Designing a minibinder against a Kribbella RimI-like enzyme

The target is a ribosomal protein S18 acetylase RimI-like enzyme from Kribbella: MQDLEGFSRARTSIFRLVADDWQTLKDLRLQALTESSESFLGDLLAEQDYDEKHWRQELSRNVWLMATFDTRKIGLAKLNHNVQPDDGMHLEALWVAPDNRRQKVGKLLVSALENIAAAMDAPQLKLWVFAENDLAREFYLQMGYMETLRKQPIKANGRIRLEEEYQKQL

The starting binder has 80 residues: MIDFDELGKLSPEDRQFVRIMLRIALKELESGDDPVLVDVKINENGSIKIQFLEPATEEEREKYIELFRELLEFLERLSR

A model of the two together, with the target as the first chain:
């Protein structure tokens, strides 16, 4: 039982989703918005009405990674590489289900997207954190992100919230 | 289990993704903080699954460090 094929231990898996995974992406994105609505930029009511074409386009235009533990879907993250050159690439939609593996899974998803962005010749990776989200801020600081001092108001969940920009040189 | 022949059949983009994940896994294995095994599977719809397993013993960890170094060297030769 000492080879990879004999393992019965619990496992984390990372998937790079493709267009035919559109239903999986939709379901997991809506789950993330439902379970963590205060932590995400997103609109559950609007997104649950998006059709297959929308989700296929998301998958064709962006890199979406999904994490599972055994068969349970526990994480999601997006690399948006379609922004204008002076805005750079953005890490978006990071969600990890609450459990004792949350930090490890989050680090894995972020590290994977950073390396993908670097392979696409991005000099840095940027992201936005809601001002009141201390857990996300601390996580990204530990991952080597630095506050750029840019801030923006954004409408989220029917109200105006403040986002703070962070970036990491790749 | 990672198969060298299957890796050679991947598109350049898919090989790059596998190389990235192997390098991340190798870094974790070498640090000893949270050892991780990697397995690559290509699903019928073309998506790529990277499975991470924890070594049960130090001997498994050392075996996978060596294997991942060989796989990375192989992938670098393919991409030049």
């Amino acid at each position: 039982m000492q080879d990879l094929e004999g393992f019965s231990r619990a496992r984390t898996s990372i998937f790079r989703l493709v267009a035919d995974d559109w239903q999986t992406l939709k379901d997991l994105r809506l789950q993330a918005l439902t379970e963590s609505s205060e932590s995400f930029l997103g609109d559950l009511l609007a997104e649950q009405d998006y059709d297959e074409k929308h989700w296929r386009q998301e998958l064709s235009r962006n890199v979406w990674l999904m994490a599972t533990f055994d068969t349970r879907k526990i994480g999601l993250a997006k690399l948006n590489h379609n922004v204008q050159p002076d805005d750079g690439m953005h890490l978006e939609a990071l969600w990890v289900a609450p459990d004792n593996r949350r930090q490890k899974v989050g680090k894995l998803l972020v590290s994977a997207l950073e390396n993908i962005a670097a392979a696409m010749d991005a000099p840095q990776l940027k992201l936005w954190v809601f001002a009141e989200n201390d857990l996300a801020r601390e996580f990204y600081l530990q991952m080597g992100y630095m506050e750029t001092l840019r801030k923006q108001p954004i409408k989220a969940n029917g109200r105006i919230r403040l986002e703070e920009e962070y970036q990491k040189q790749l | 289990m990672i198969d060298f022949d299957e890796l050679g059949k991947l598109s350049p983009e898919d090989r790059q993704f596998v190389r990235i994940m192997l390098r991340i896994a190798l870094k974790e294995l070498e640090s000893g903080d949270d050892p991780v095994l990697v397995d690559v599977k290509i699903n019928e719809n073309g998506s790529i699954k990277i499975q991470f397993l924890e070594p049960a013993t130090e001997e498994e960890r050392e075996k996978y460090i060596e294997l991942f170094r060989e796989l990375l060297e192989f992938l670098e030769r393919l991409s030049r």

The binder's second strand pairs with the target strand spanning R11 to R16, while its second helix lies against the target helix bearing A112 and I116. Charged target residues, including R9 and K104, border the site. All structures and binding effects here are predicted by computation, not measured in a laboratory.

Each step makes substitutions in the best binder so far, called the template.

Problem 1. Binder M21 rests against target I14 and A112, and P55 grazes target R9. What do M21D and P55W do?

Solution. The variant is far inferior by the score and has no reliable pose. Burying a charge in a nonpolar patch is a likely cause, though the tryptophan may contribute.

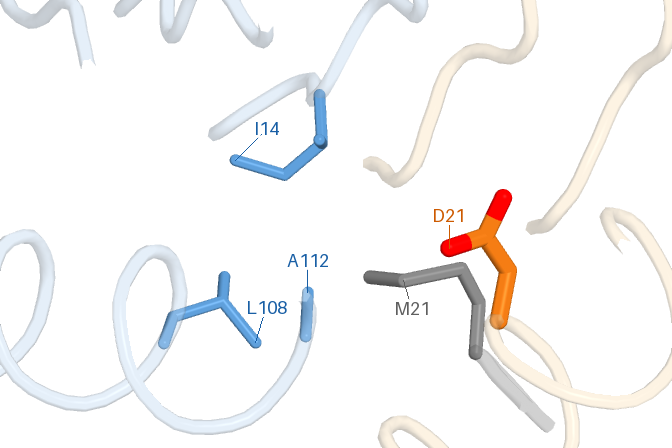
M21D near target I14, L108 and A112, overlaid on the earlier pose, with the old side chain gray, the new orange and target residues blue. In every panel, a dashed line is a polar contact in that particular model; the text follows the consensus of the predictions, so the two can differ.

Problem 2. Binder F4 has no stable target contact, while K49 lies against target S13 and F15. How do F4P and K49E fare?

Solution. The modelled interface improves, and this becomes the template. E49 keeps both contacts and adds a hydrogen bond to target S13, which may help, although the proline's effect cannot be separated.

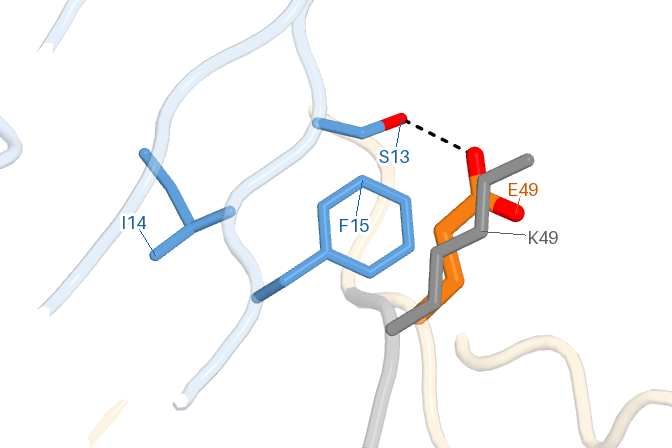
K49E beside target S13, I14 and F15.

Problem 3. Binder F52 pairs with target T12 through the backbone and touches T12, I14 and L108. Binder E54 hydrogen-bonds to target R9 and forms a salt bridge with K104. What follows from F52A and E54H?

Solution. The modelled interface deteriorates sharply. Both hydrogen bonds survive, but these positions lose target I14, L108 and K104, and binder M21 leaves target A112. Strand pairing alone seems insufficient.

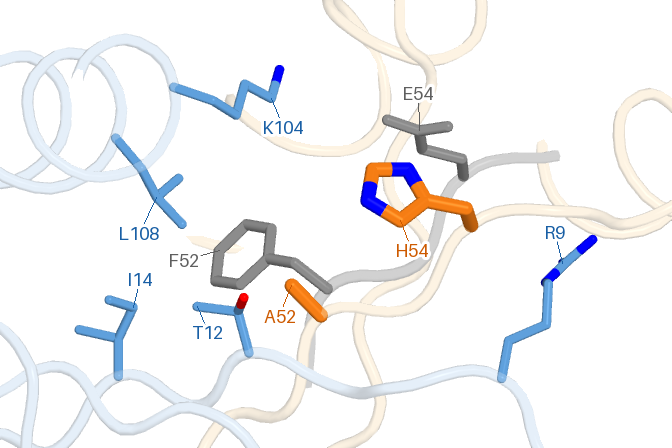
F52A and E54H with target R9, T12, I14, K104 and L108.

Problem 4. Binder D14 forms a salt bridge with target R16, and F52 reaches target I14 and L108. What about D14E with F52D?

Solution. By the score, this is far inferior. E14 loses its bridge. D52 gains one to target K104 but gives up I14 and L108, suggesting that charge replaces nonpolar packing poorly here.

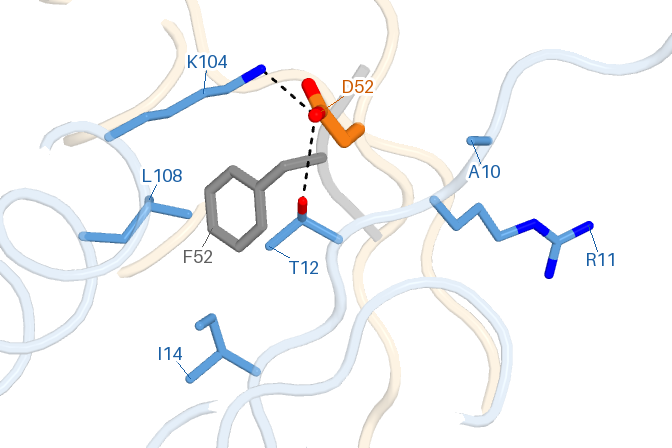
F52D with target A10, R11, T12, I14, K104 and L108.

Problem 5. Binder P35 and A56 graze target K104 and R9, respectively. Binder E49 contacts target S13 and F15, and Q51 touches target R11. What do P35R, E49R, Q51E and A56I bring?

Solution. The result is superior by the score, and all four carry forward. R35 hydrogen-bonds to the backbone of target K104 and meets L108, while E51 forms a salt bridge with target R11. R49 keeps its packing without the hydrogen bond, and I56 stays peripheral. Backbone bonds appear from binder I48 and E54 to target R16 and A10. Together, the gains plausibly outweigh the contacts lost.

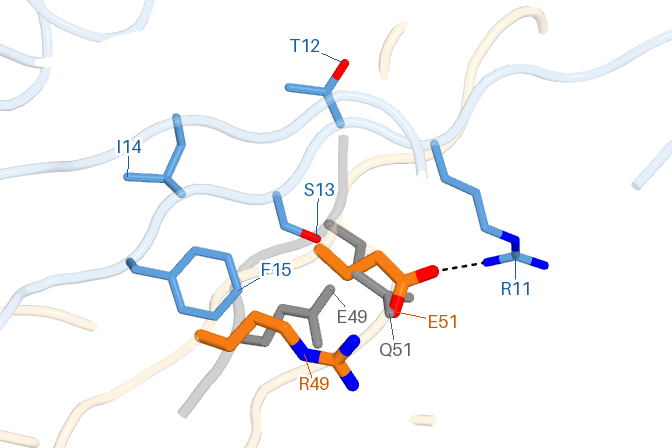
E49R and Q51E along target R11 to F15.

Problem 6. Binder N45 touches target D20 and hydrogen-bonds to D21, while R49 lies on target S13 and F15. How do N45D and R49L compare?

Solution. They are far inferior by the score. L49 keeps its packing, but D45 disengages, probably repelled by the two target aspartates. Binder I48 also loses its backbone bond to target R16.

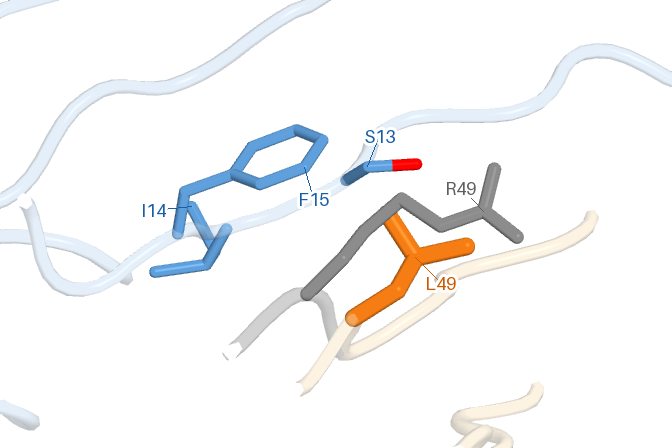
R49L beside target S13, I14 and F15.

Problem 7. Binder N43 only brushes target F15, and P55 rests on target R9. What happens with N43F and P55G?

Solution. The modelled interface improves, giving a new template. F43 settles against target F15, while G55 scarcely reaches target R9. Binder Q16 and R35 gain packing with target A119 and K104, respectively. The aromatic contact may explain the gain, as may a more flexible loop.

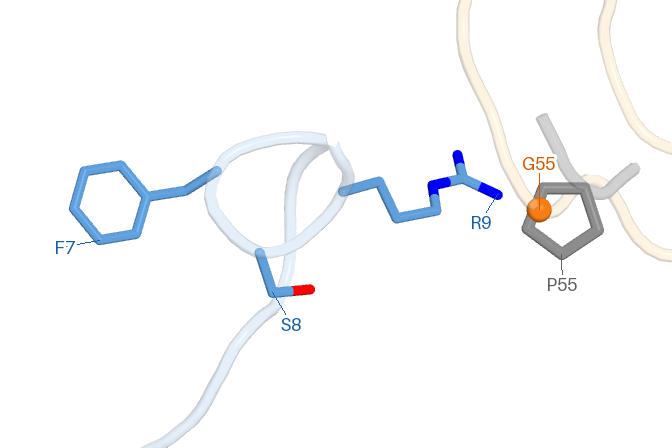
P55G near target F7, S8 and R9.

Problem 8. Binder I50 pairs with the backbone of target I14, and E73 has no lasting target contact. Do I50V and E73A matter?

Solution. The score is about level, so the template stays. V50 keeps the backbone bond, as expected of another strand-favoring residue, and A73 remains unengaged.

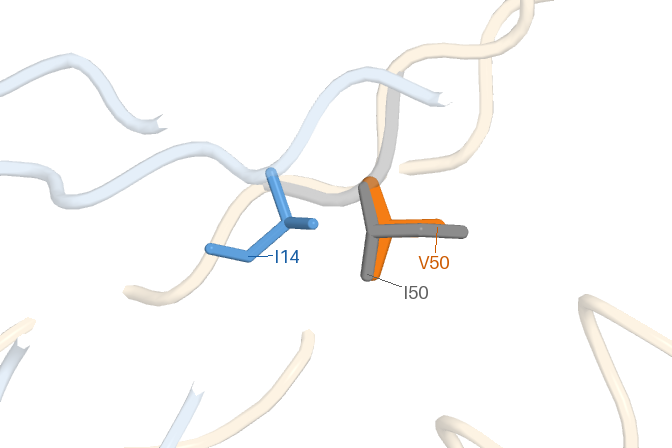
I50V beside target I14.

Problem 9. Binder D33 forms a salt bridge with target K104, and F43 touches target F15. What do D33G and F43H change?

Solution. The modelled interface holds roughly steady, and neither is adopted. H43 still meets target F15, so another ring apparently serves. G33 loses the bridge, perhaps tolerably because other binder acids lie near that lysine.

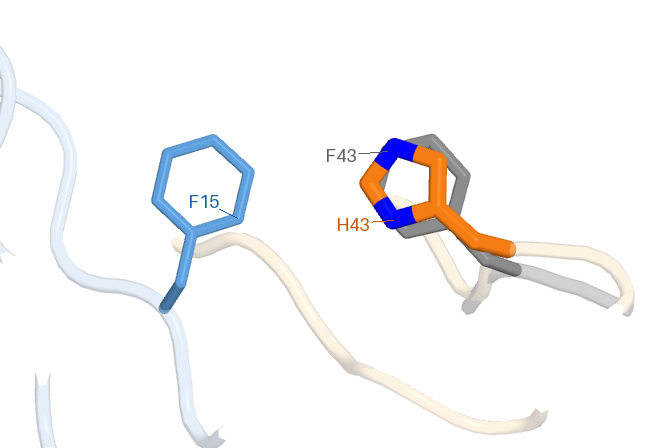
F43H beside target F15.

Problem 10. Binder D34 and E60 form salt bridges with target K104 and R9, respectively. What comes of D34A and E60N?

Solution. The modelled interface deteriorates greatly. Both bridges vanish, as do the bonds from binder D33 and R35 to target K104. One or both acids probably help position this end of the binder.

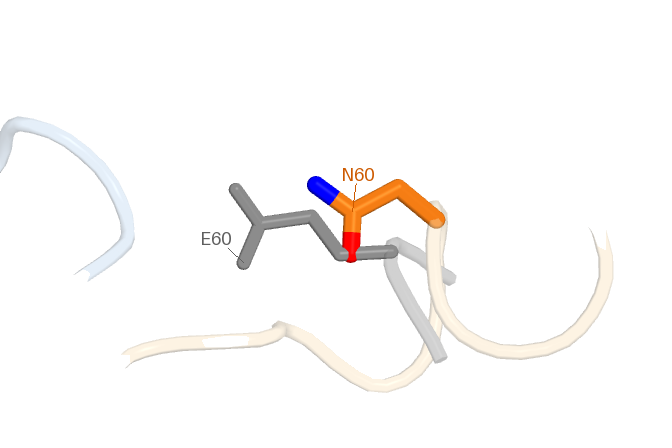
E60N, with the old binder overlaid on the new pose and no target residue near enough to draw.

Problem 11. Binder D33 and D34 both pair with the charge of target K104. How do D33Y and D34Y perform?

Solution. This variant is far inferior by the score, and neither tyrosine holds a target contact. Alongside steps 9 and 10, this suggests the loop needs an acid, especially at 34.

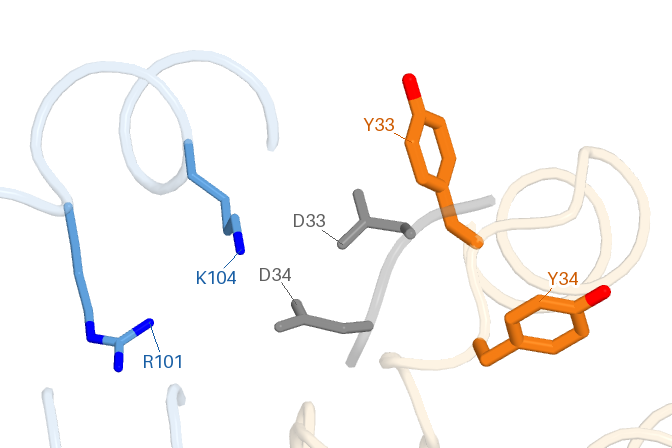
D33Y and D34Y near target R101 and K104.

Problem 12. Binder R35 engages target K104 and L108, and R49 covers target S13 and F15. What if R35P and R49K restore the starting residues?

Solution. The modelled interface deteriorates markedly. K49 packs as before, but P35 makes no stable contact, and binder D33 and E54 lose their bridges to target K104. Position 35 looks the likelier cause.

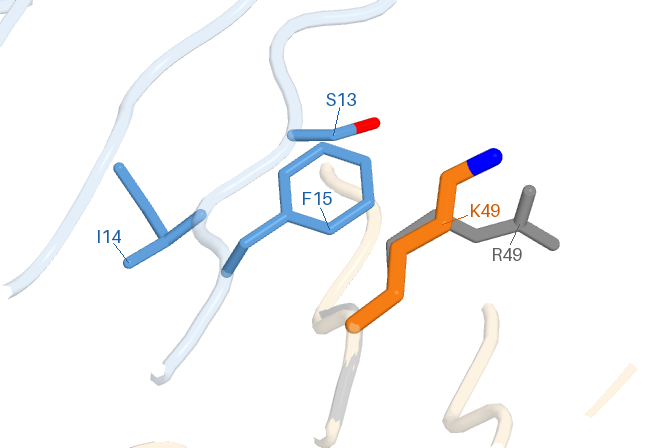
R49K beside target S13, I14 and F15.

Problem 13. Binder N45 contacts target D20 and D21, while I48 both pairs with and leans on target R16. What do N45A and I48D yield?

Solution. The design is far inferior by the score. A45 merely brushes target V18, and D48 keeps only its backbone bond. The lost hydrogen bond at 45 and packing at 48 may both count.

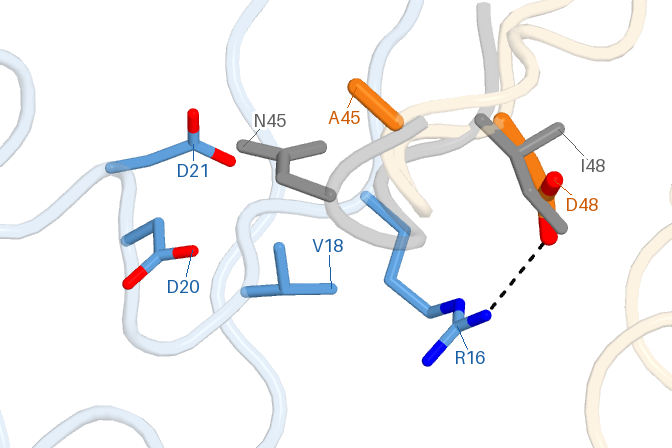
I48D and N45A with target R16, V18, D20 and D21.

Problem 14. Binder R35 bonds to the backbone of target K104, and R49 touches target S13 and F15. Where do R35Q and R49I lead?

Solution. The modelled interface deteriorates steeply. Q35 hardly reaches target K104, I49 retains only target F15, and binder F43 loses its packing. Arginine's reach may matter at either position.

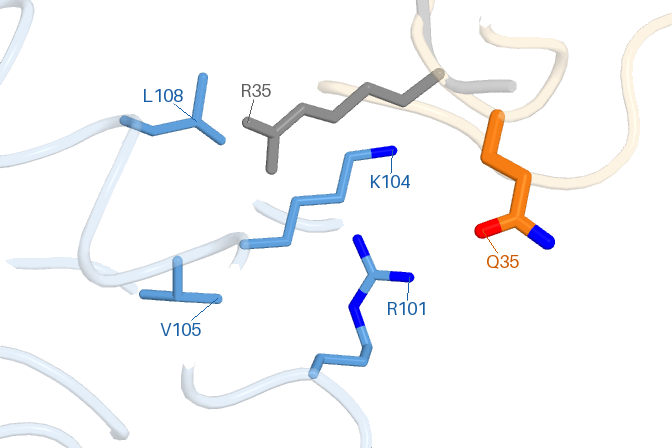
R35Q near target R101, K104, V105 and L108.

Problem 15. Binder F17 nestles among target R16, L65 and I116, while L53 meets target R9 and R11. What is the effect of F17V and L53V?

Solution. By the score, the pair is far inferior. V53 keeps its contacts, whereas V17 loses them all. Valine is probably too short to fill the ring's space.

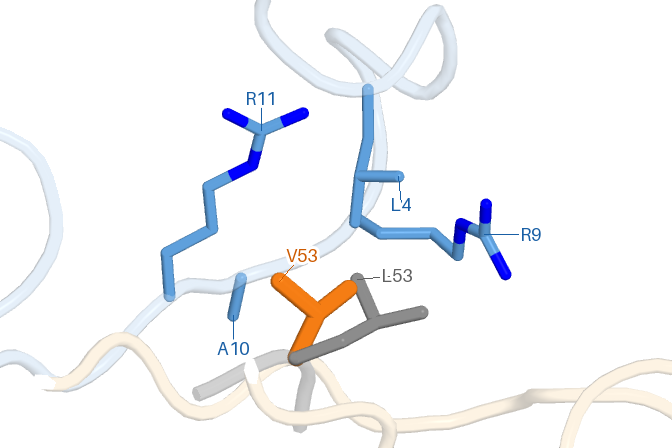
L53V with target L4, R9, A10 and R11.

Problem 16. Binder V38 and I56 skim target R11 and R9, respectively. Binder R49 touches target S13 and F15, and L53 touches target R9 and R11. How do V38W, R49Y, L53D and I56Q fare?

Solution. The modelled interface deteriorates substantially. W38 reaches target L108, Y49 and Q56 preserve their contacts, and D53 loses target R11. Binder M21, D34 and R35 also lose interactions, perhaps because the bulky tryptophan shifts the fit.

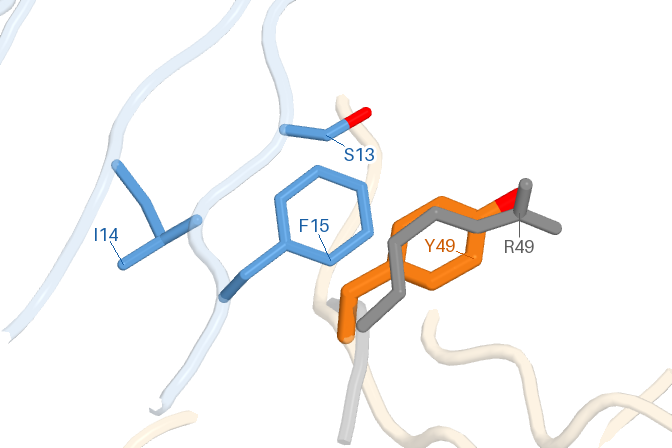
R49Y beside target S13, I14 and F15.

Problem 17. Binder I20 sits against target N115 and I116, N45 against target D20 and D21, R49 against target S13 and F15, and F52 against target L108. What about I20V, N45L, R49D and F52Q?

Solution. The combination is far inferior by the score, with no dependable pose. Reduced nonpolar packing is a possible reason, but no single substitution can be blamed.

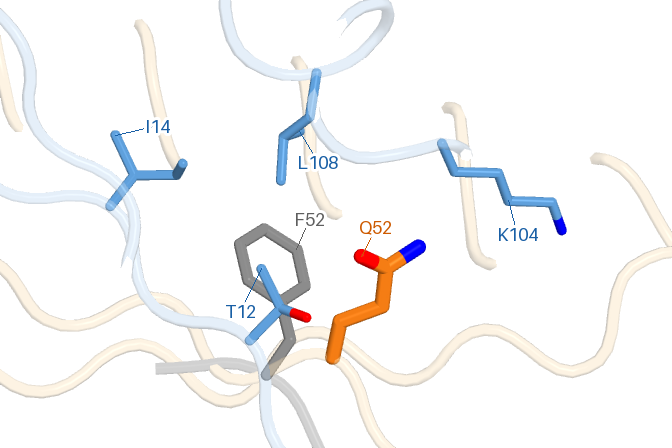
F52Q with target T12, I14, K104 and L108.

Problem 18. Binder I20 contacts target N115 and I116, and F52 contacts target T12 and L108. What results from I20H and F52G?

Solution. The modelled interface deteriorates severely, and the binder cannot be placed with confidence. Removing hydrophobic side chains from both helix and strand probably leaves too little to anchor it.

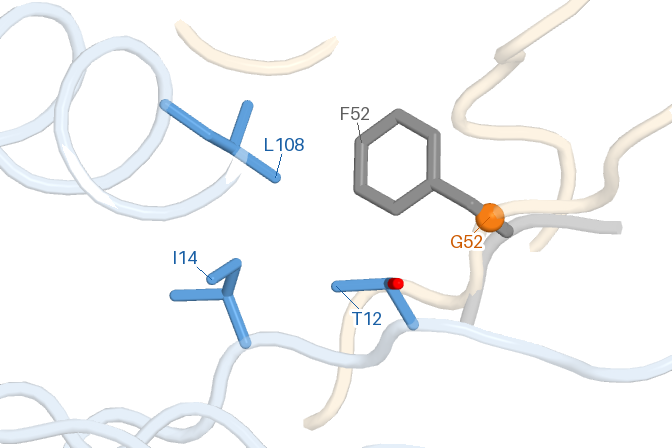
F52G with target T12, I14 and L108.

The best design is the template from step 7, carrying F4P, P35R, N43F, K49R, Q51E, P55G and A56I. It is far superior to the start by the score, and its predicted interface is confident. Its sequence is: MIDPDELGKLSPEDRQFVRIMLRIALKELESGDDRVLVDVKIFENGSIRIEFLEGITEEEREKYIELFRELLEFLERLSR

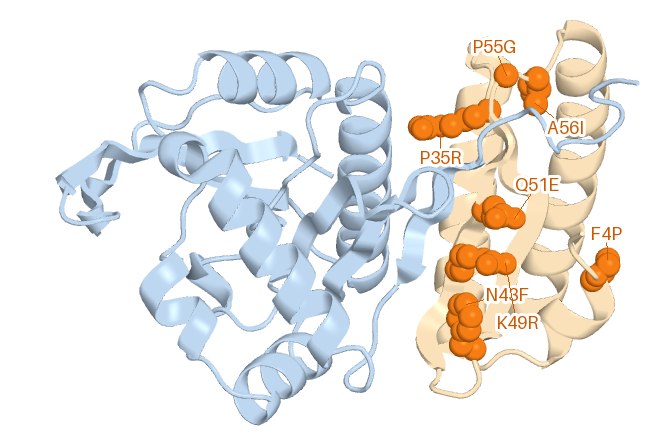
The final complex, with the target pale blue, the binder pale orange and side chains that differ from the start as orange spheres.

Because every step combines substitutions, what this target wants at any one position is an inference. The predictions favor a binder strand whose residues 48, 50, 52 and 54 pair with the backbone of target R16, I14, T12 and A10. Around it they favor substantial hydrophobic side chains: binder F17, I20 and M21 against target I14, L65, A112 and I116, binder I48 against target R16, and binder F52 against target L108. A ring at binder position 43 suits target F15.

At the edges, the predictions favor binder acids at 34 and 54 for target K104, at 51 for target R11 and at 60 for target R9. They also favor arginine at 35, reaching the backbone of target K104, and asparagine at 45, bonding to target D21. Binder positions 33, 50 and 73 appear more tolerant, while the preference at 49 is unresolved. The changes to avoid, by these predictions, are shrinking the hydrophobic anchors or making them polar, placing an acid beside target D20 and D21, and stripping the acidic loop that faces target K104.